Side-chain edits in a minibinder against a DUF3347 domain-containing protein

The target was a DUF3347 domain-containing protein from Chitinophagaceae, and the sequence used may represent one domain of it. Its site was a mostly helical surface of acidic, neutral polar and nonpolar side chains. The binder, a 90-residue minibinder, faced this surface mainly with its third and fourth helices.

Target sequence: MRKYMAIAALAILTSCGGSSENTPAQEAKKDEPLTQTKNSSDFNVKFTDLLNNYYHLKDAFVLSNSDMATSSASLLVTSADGLKLDEVKADSSIVEMAKGYLQTVSSEAKALGQEKDIEAKRKSFQIISDAMYDLVRTVRFDKDVVYHQFCPMAFNDAGAYWLSATADVKNPYFGRKMLTCGEVKDSIDFRGK

Starting binder sequence: MKEKLKELKEMIKGAKTDEQQYAAYAMLEALINEYIELDKEISEEEKGFFRRLAAQAKQQGPKPMLKYTKQITDALEKEYEKMEERLRAQ

This is the structural model for those sequences.
Amino acid sequence: MRKYMAIAALAILTSCGGSSENTPAQEAKKDEPLTQTKNSSDFNVKFTDLLNNYYHLKDAFVLSNSDMATSSASLLVTSADGLKLDEVKADSSIVEMAKGYLQTVSSEAKALGQEKDIEAKRKSFQIISDAMYDLVRTVRFDKDVVYHQFCPMAFNDAGAYWLSATADVKNPYFGRKMLTCGEVKDSIDFRGK
Amino acid sequence: MKEKLKELKEMIKGAKTDEQQYAAYAMLEALINEYIELDKEISEEEKGFFRRLAAQAKQQGPKPMLKYTKQITDALEKEYEKMEERLRAQ
Repeated sequence: MRKYMAIAALAILTSCGGSSENTPAQEAKKDEPLTQTKNSSDFNVKFTDLLNNYYHLKDAFVLSNSDMATSSASLLVTSADGLKLDEVKADSSIVEMAKGYLQTVSSEAKALGQEKDIEAKRKSFQIISDAMYDLVRTVRFDKDVVYHQFCPMAFNDAGAYWLSATADVKNPYFGRKMLTCGEVKDSIDFRGK
Repeated sequence: MKEKLKELKEMIKGAKTDEQQYAAYAMLEALINEYIELDKEISEEEKGFFRRLAAQAKQQGPKPMLKYTKQITDALEKEYEKMEERLRAQ
């Protein structure tokens, strides 16, 4: 077992780490949805921009156009890097989770743009899609419906998910080869909630 | 078209004021429309792709819009070069 090194190292730490002198955020103990009346119009505009750049990336894969996928990924990076999650009025732990998912989107979109092979780009797109799904739910985006779709045959029958603005299935992993392969697994709809 | 794309790139580099940034965007829109008319083999969905990117970029305000304008210009140039290659192979 190779876990002994990590555990032993952590147990020996000299915890001068009682440096909790920081002025933490207010202790707001609210059980409120992130995206209800607390998200600003400016946040919703920026998040819609992010989500639409993701949909452009999906559409490029539906078209099986590698260069359009690279271009859409660069726009996705721009919108991800420009989204200020500090404006989300929620518990700091929820904001930190959202930041983690957003960072995954940004870093994987950068990696996607560096891949030459469209199938390698589709692998990055799968990771982006899963991070976007978690992000939409974590911030409880409430401006539009987001459909979570799935194709069981993607990646040699391992299956893969994506998000869509519509319930119609247009498969980004196969494009025209199997355009309608897949199904709506879930819809994310926080409107009026 | 190639010369106009080169001019647009210079406009983007030099755009400092909001007016200059919107002028670069307006030139991008015009070049997208010209490309869509020139490329007879591009699908209607591919034509719409650039239109949607440009429309979304405009909604972002002048600084983010200019950054998107640069990125979309680079994408358009790449598609235009592919179109020219197809025409030369005929």

One stretch of the site comprised target residues D49, N52, N53, H56, D59, A60 and L63. A loop bearing target N65 led to a second stretch, with D67, M68, S71, S72, S74, L75, T78 and S79.

None of these binders was made or assayed; all structures and binding effects were computed. Each variant was built from, and compared with, the best design up to that point, called the parent sequence. Edits always refer to the binder.

1. The edit Q56->L replaced a glutamine in helix 3 that hydrogen-bonded to target D49, N53 and H56, as well as to the backbone of D49. The variant's predicted affinity sank far below that of the parent sequence, and the edit was dropped. The binder could no longer be placed reliably on the target, so no new contacts could be assigned. Leucine is close to glutamine in size, but its side chain can neither donate nor accept a hydrogen bond, and it probably left this polar cluster without a partner.

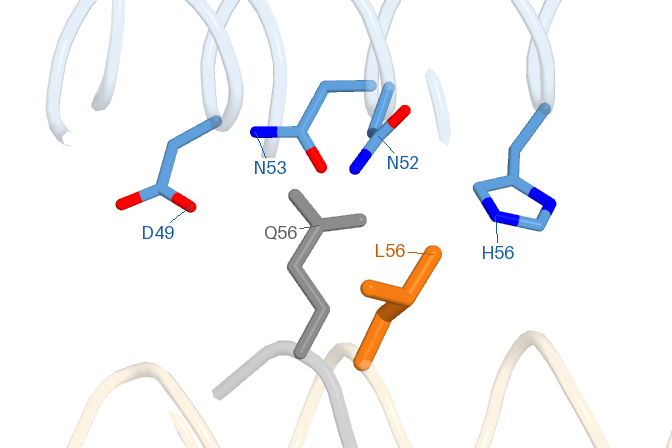
The Q56->L edit, with the old side chain in gray, the new one in orange, and target D49, N52, N53 and H56 in blue. Each close-up shows one of several predicted models, with close polar atoms joined by dashes; the description keeps to bonds found in a majority of the models.

2. The edit Q56->N shortened the same glutamine by one methylene group, keeping the amide that had engaged target D49, N53 and H56. In this variant, the modelled interaction with the target was greatly weakened, and Q56 was retained. Again no dependable bound arrangement emerged. Taken with the leucine result, this suggested that the position needed both a hydrogen-bonding group and the length to deliver it.

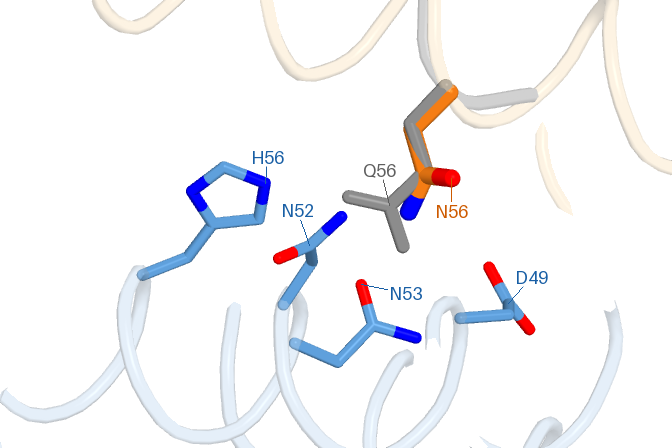
Q56->N, overlaid on the parent's pose, beside target D49, N52, N53 and H56.

3. The edit Y68->F removed the hydroxyl from a helix 4 tyrosine that hydrogen-bonded to target D49 and N53 and lay against D49, L75 and T78. The change was predicted to hurt binding severely and was not kept. The variant's position on the target was uncertain. Because phenylalanine preserves the aromatic ring, the loss pointed to the hydroxyl and its hydrogen bonds as an important part of this contact.

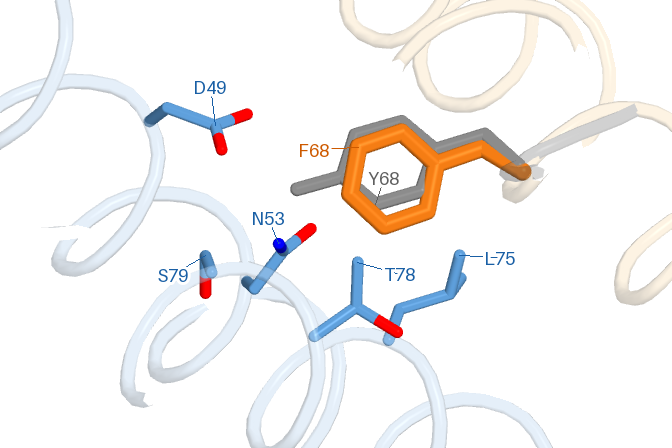
Y68->F, overlaid on the parent's pose, with target D49, N53, L75, T78 and S79.

4. The edit R52->M exchanged a helix 3 arginine, which formed a salt bridge with target D59, for a long but uncharged side chain. Applied to this binder, it was predicted to be highly detrimental to binding, so the arginine stayed. No trustworthy complex was obtained. Methionine can mimic the aliphatic stem of arginine but cannot pair with a carboxylate, which made the missing salt bridge the likely cause.

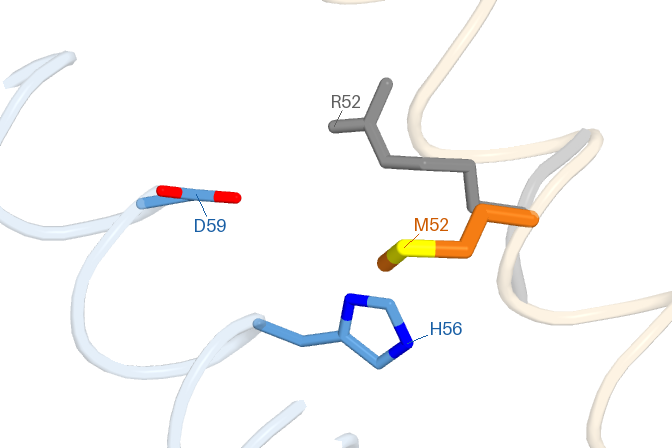
R52->M, superimposed on the parent's pose, near target H56 and D59.

5. The edit Y68->W put a larger aromatic group in place of the tyrosine that spanned target D49, N53, L75 and T78. The variant's computed affinity fell far below that of the parent sequence, and Y68 was kept. The bound geometry was too uncertain to interpret. Tryptophan can donate a hydrogen bond, but from a different place on a bulkier ring. Like phenylalanine, it presumably could not reproduce the bonds made by the tyrosine hydroxyl.

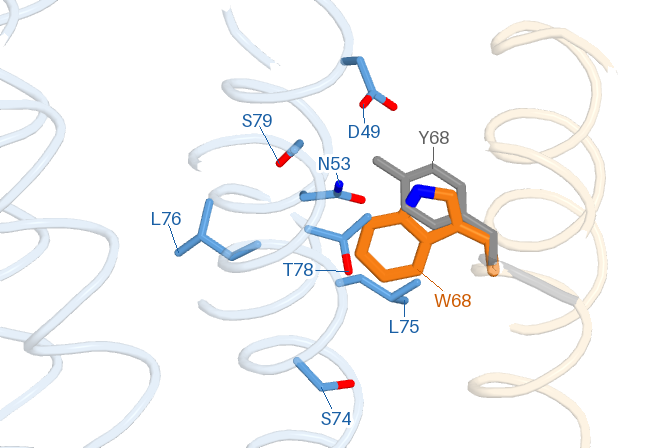
Y68->W, superimposed on the parent's pose, among target residues including D49, N53, L75 and T78.

6. The edit F49->Y added a hydroxyl to a helix 3 phenylalanine that rested against target H56 and M68. In this variant, the predicted interaction with the target was strengthened, and it became the parent sequence. The tyrosine kept the ring contacts and added hydrogen bonds to target S72 and to the backbone of target M68. A hydroxyl at an interface generally pays for its lost water only when it finds new partners, and here it appeared to have found them.

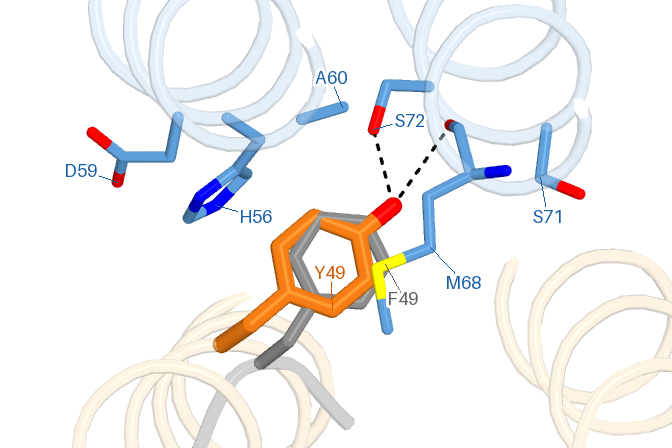
F49->Y with target H56, D59, A60, M68, S71 and S72.

7. The edit E79->I replaced a helix 4 glutamate that, in the new parent sequence, hydrogen-bonded to target N65 and touched target M68. The change hurt predicted binding badly and was discarded. The variant had no well-defined placement on the site. Isoleucine might seem a reasonable neighbor for methionine, but its short, nonpolar side chain cannot bond to the asparagine, and losing that link to the target's loop may have been responsible.

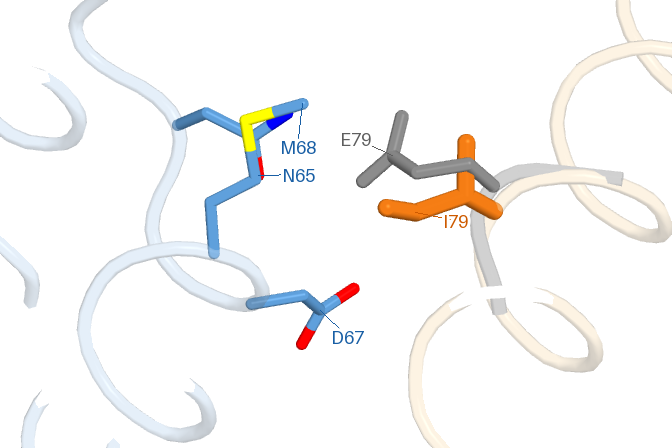
E79->I, laid over the parent's pose, beside target N65, D67 and M68.

8. The edit Q71->I replaced a helix 4 glutamine that hydrogen-bonded to target T78 and the backbone of target S74 while leaning on target L75. It was predicted to be strongly beneficial for binding and was carried forward with Y49. The isoleucine fitted against target S71, S74 and L75. The glutamine's hydrogen bonds were gone, and binder Y68 lost its packing against target D49 and T78. A compact hydrophobic side chain probably covered this part of the target helix at less cost in desolvation and flexibility than glutamine did. A hydrogen bond seen in a model is therefore not always worth preserving.

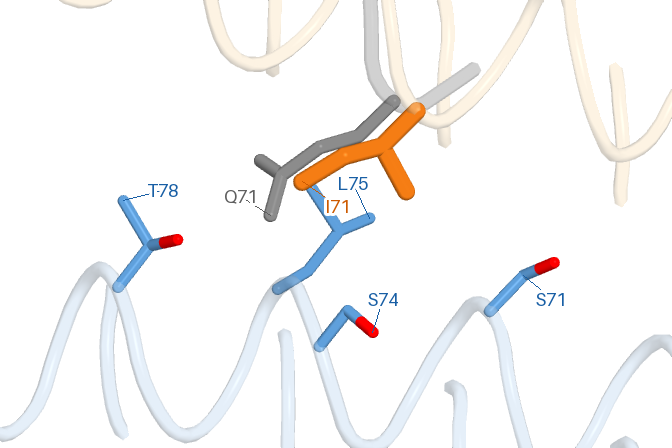
Q71->I with target S71, S74, L75 and T78.

9. The edit A75->M lengthened a helix 4 alanine that only grazed target S71. The variant's predicted affinity stayed about level with that of the parent sequence, which was left unchanged. Methionine reached target M68 and S71. Elsewhere, binder Y49 gained contacts with target D59, A60 and L63, while binder E46 lost its contact with target M68. The added contacts brought no clear benefit, perhaps because ordering a flexible methionine offset what they contributed.

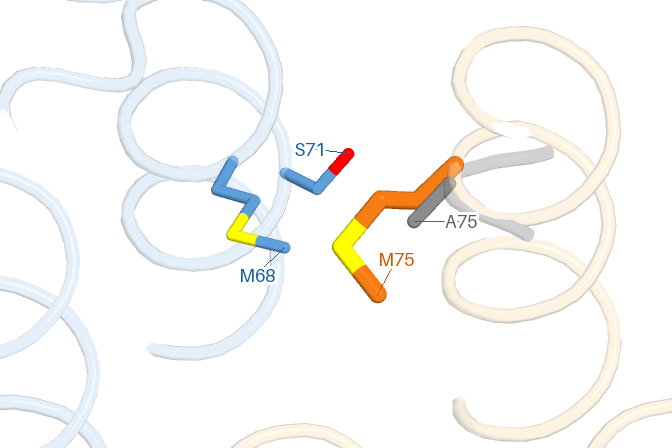
A75->M beside target M68 and S71.

10. The edit Y49->L substituted an aliphatic side chain for the tyrosine that lay on target H56 and M68 and bonded to S72 and the M68 backbone. In this variant, the computed interaction with the target was much weakened, and Y49 remained. No reliable bound structure was found. The order at this position, tyrosine above phenylalanine and leucine far below tyrosine, suggested that the site favored a long, flat ring with a polar tip.

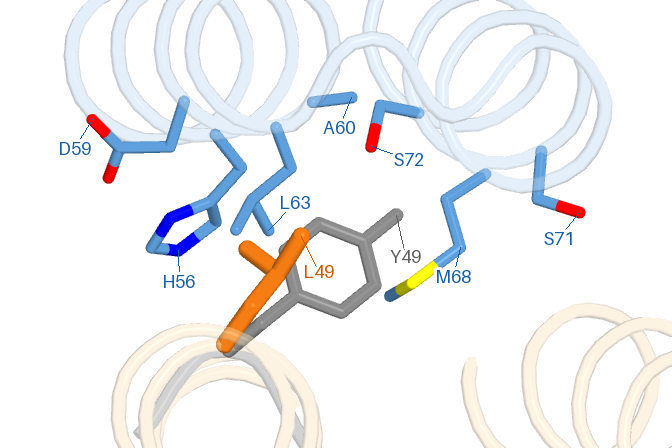
Y49->L among target H56, D59, A60, L63, M68, S71 and S72.

11. The edit E45->D shortened an acidic residue in helix 3 that made only glancing contact with target L63. The change was predicted to be roughly neutral for binding and was not adopted. Aspartate brushed target L63 and K170 without engaging either closely. This position seemed to lie at the rim of the interface, where a small change in length, with the charge conserved, mattered little.

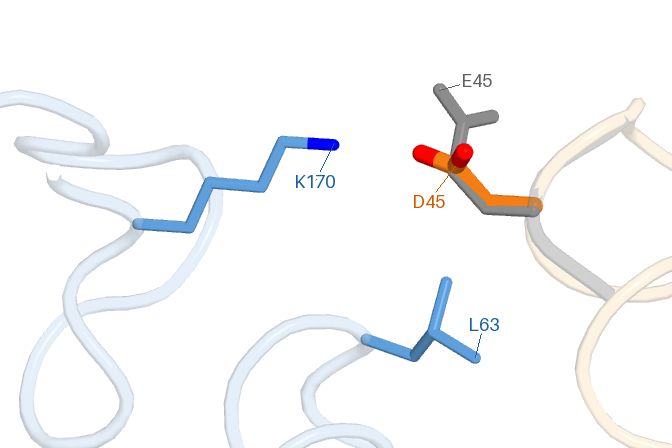
E45->D near target L63 and K170.

12. The edit A75->L placed a branched hydrophobic side chain at the alanine that scarcely reached target S71. Applied to this binder, it was predicted to be beneficial, and it joined Y49 and I71 in the parent sequence. The leucine settled against target D67, M68 and S71. Binder Y49 gained a contact with target A60, while binder F50 and E79 ceased to touch target M68. Leucine and methionine are both nonpolar and similar in size, so filling space alone did not explain the gain. The branched, less flexible leucine may have suited this surface better.

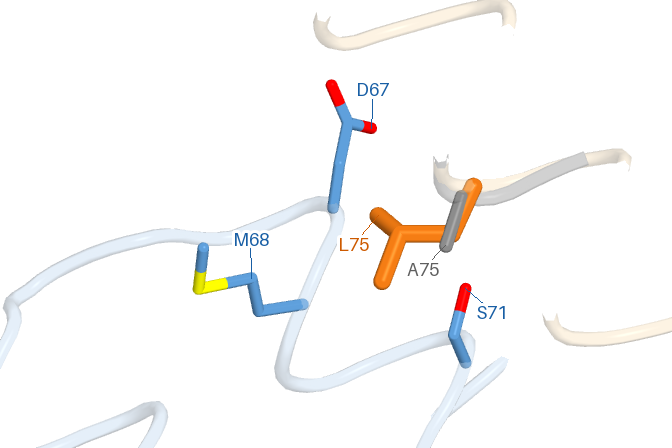
A75->L with target D67, M68 and S71.

13. The edit L53->H replaced a helix 3 leucine that sat against target H56. The variant's expected affinity dropped below that of the parent sequence, so the leucine was kept. The new histidine still touched target H56, and the contacts alone did not account for the decline. One possibility was that a polar ring had been partly buried without gaining a hydrogen bond in return.

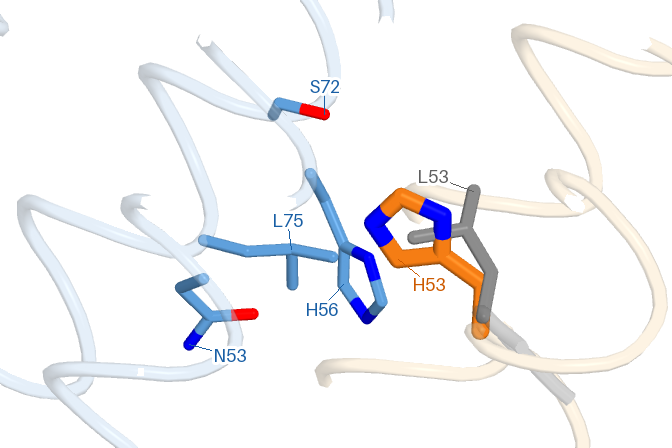
L53->H with target N53, H56, S72 and L75.

14. The edit Q60->S shortened a glutamine, in the loop between helices 3 and 4, that hydrogen-bonded to target D49. In this variant, the predicted interaction with the target was essentially preserved, and the parent sequence stood. Serine hardly reached target D49. Binder Q56 lost its bond to that residue's backbone but gained one to target N52, and binder F50 and Y68 regained packing against target M68 and D49, respectively. Either these adjustments compensated, or the loop's hydrogen bond had contributed little.

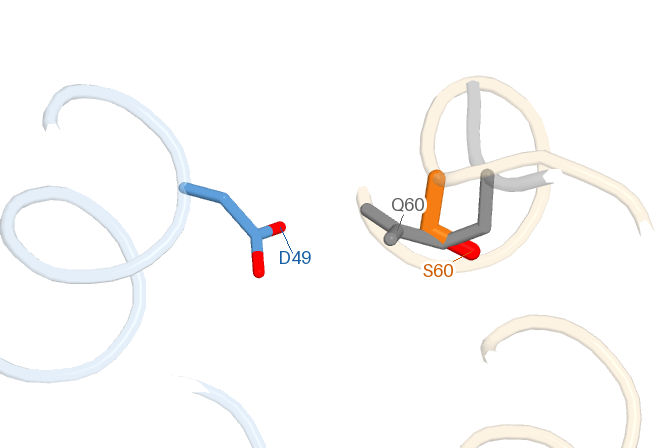
Q60->S beside target D49.

15. The edit K67->L removed the charge from a helix 4 position whose lysine lay against target T78. The change was computed to be about neutral for binding and was not carried forward. Leucine made contact with the same threonine. The lysine had probably been using its hydrocarbon stem there, a role that leucine could fill about equally well.

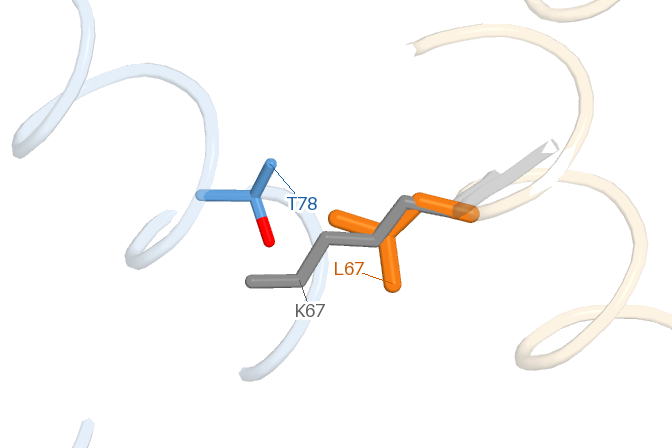
K67->L beside target T78.

16. The edit I71->V trimmed one carbon from the isoleucine that covered target S71, S74 and L75. It was predicted to be approximately neutral for binding the target, and isoleucine was retained. Valine kept the contacts with target S71 and L75 but no longer reached S74. A compact, branched nonpolar group thus appeared sufficient here, with the extra reach adding little.

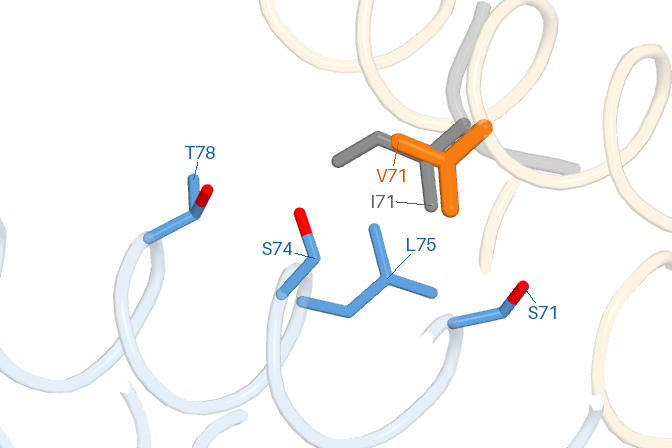
I71->V with target S71, S74, L75 and T78.

The best design overall was variant 12, which carried F49->Y + Q71->I + A75->L. It was predicted to bind far better than the starting design, and its interface was modelled with confidence.

Final binder sequence: MKEKLKELKEMIKGAKTDEQQYAAYAMLEALINEYIELDKEISEEEKGYFRRLAAQAKQQGPKPMLKYTKIITDLLEKEYEKMEERLRAQ

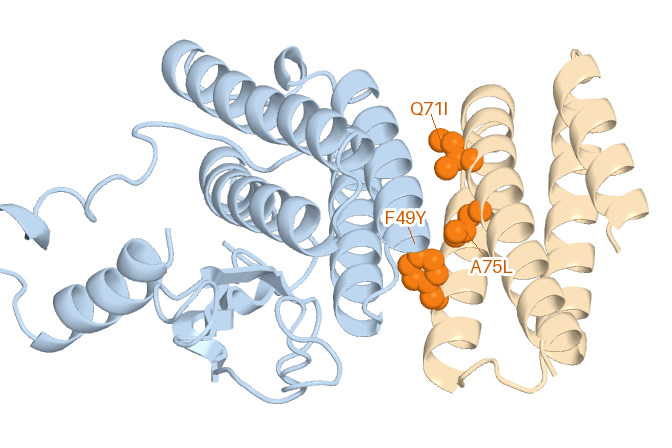
The whole final complex, with the target in pale blue, the binder in pale orange, and the side chains from F49->Y + Q71->I + A75->L as orange spheres.

The predictions favored a binder that met the target's polar groups with side chains of matching chemistry and reach. These were binder Q56 for target D49, N53 and H56, binder Y68 for target N53, binder R52 for target D59, and binder E79 for target N65. At binder position 49 they favored tyrosine, whose ring lay on target H56 and M68 while its hydroxyl reached S72 and the M68 backbone.

Along the target helix from D67 to L75, the preference was for branched nonpolar side chains: isoleucine or valine at binder position 71, and leucine at binder position 75. Binder positions 45, 60 and 67 each tolerated the one substitution tried. The edits to avoid, according to the predictions, were those that shortened binder Q56 or made it nonpolar, exchanged Y68 for phenylalanine or tryptophan, put hydrophobic residues in place of R52 or E79, removed the aromatic ring at position 49, or replaced L53 with histidine.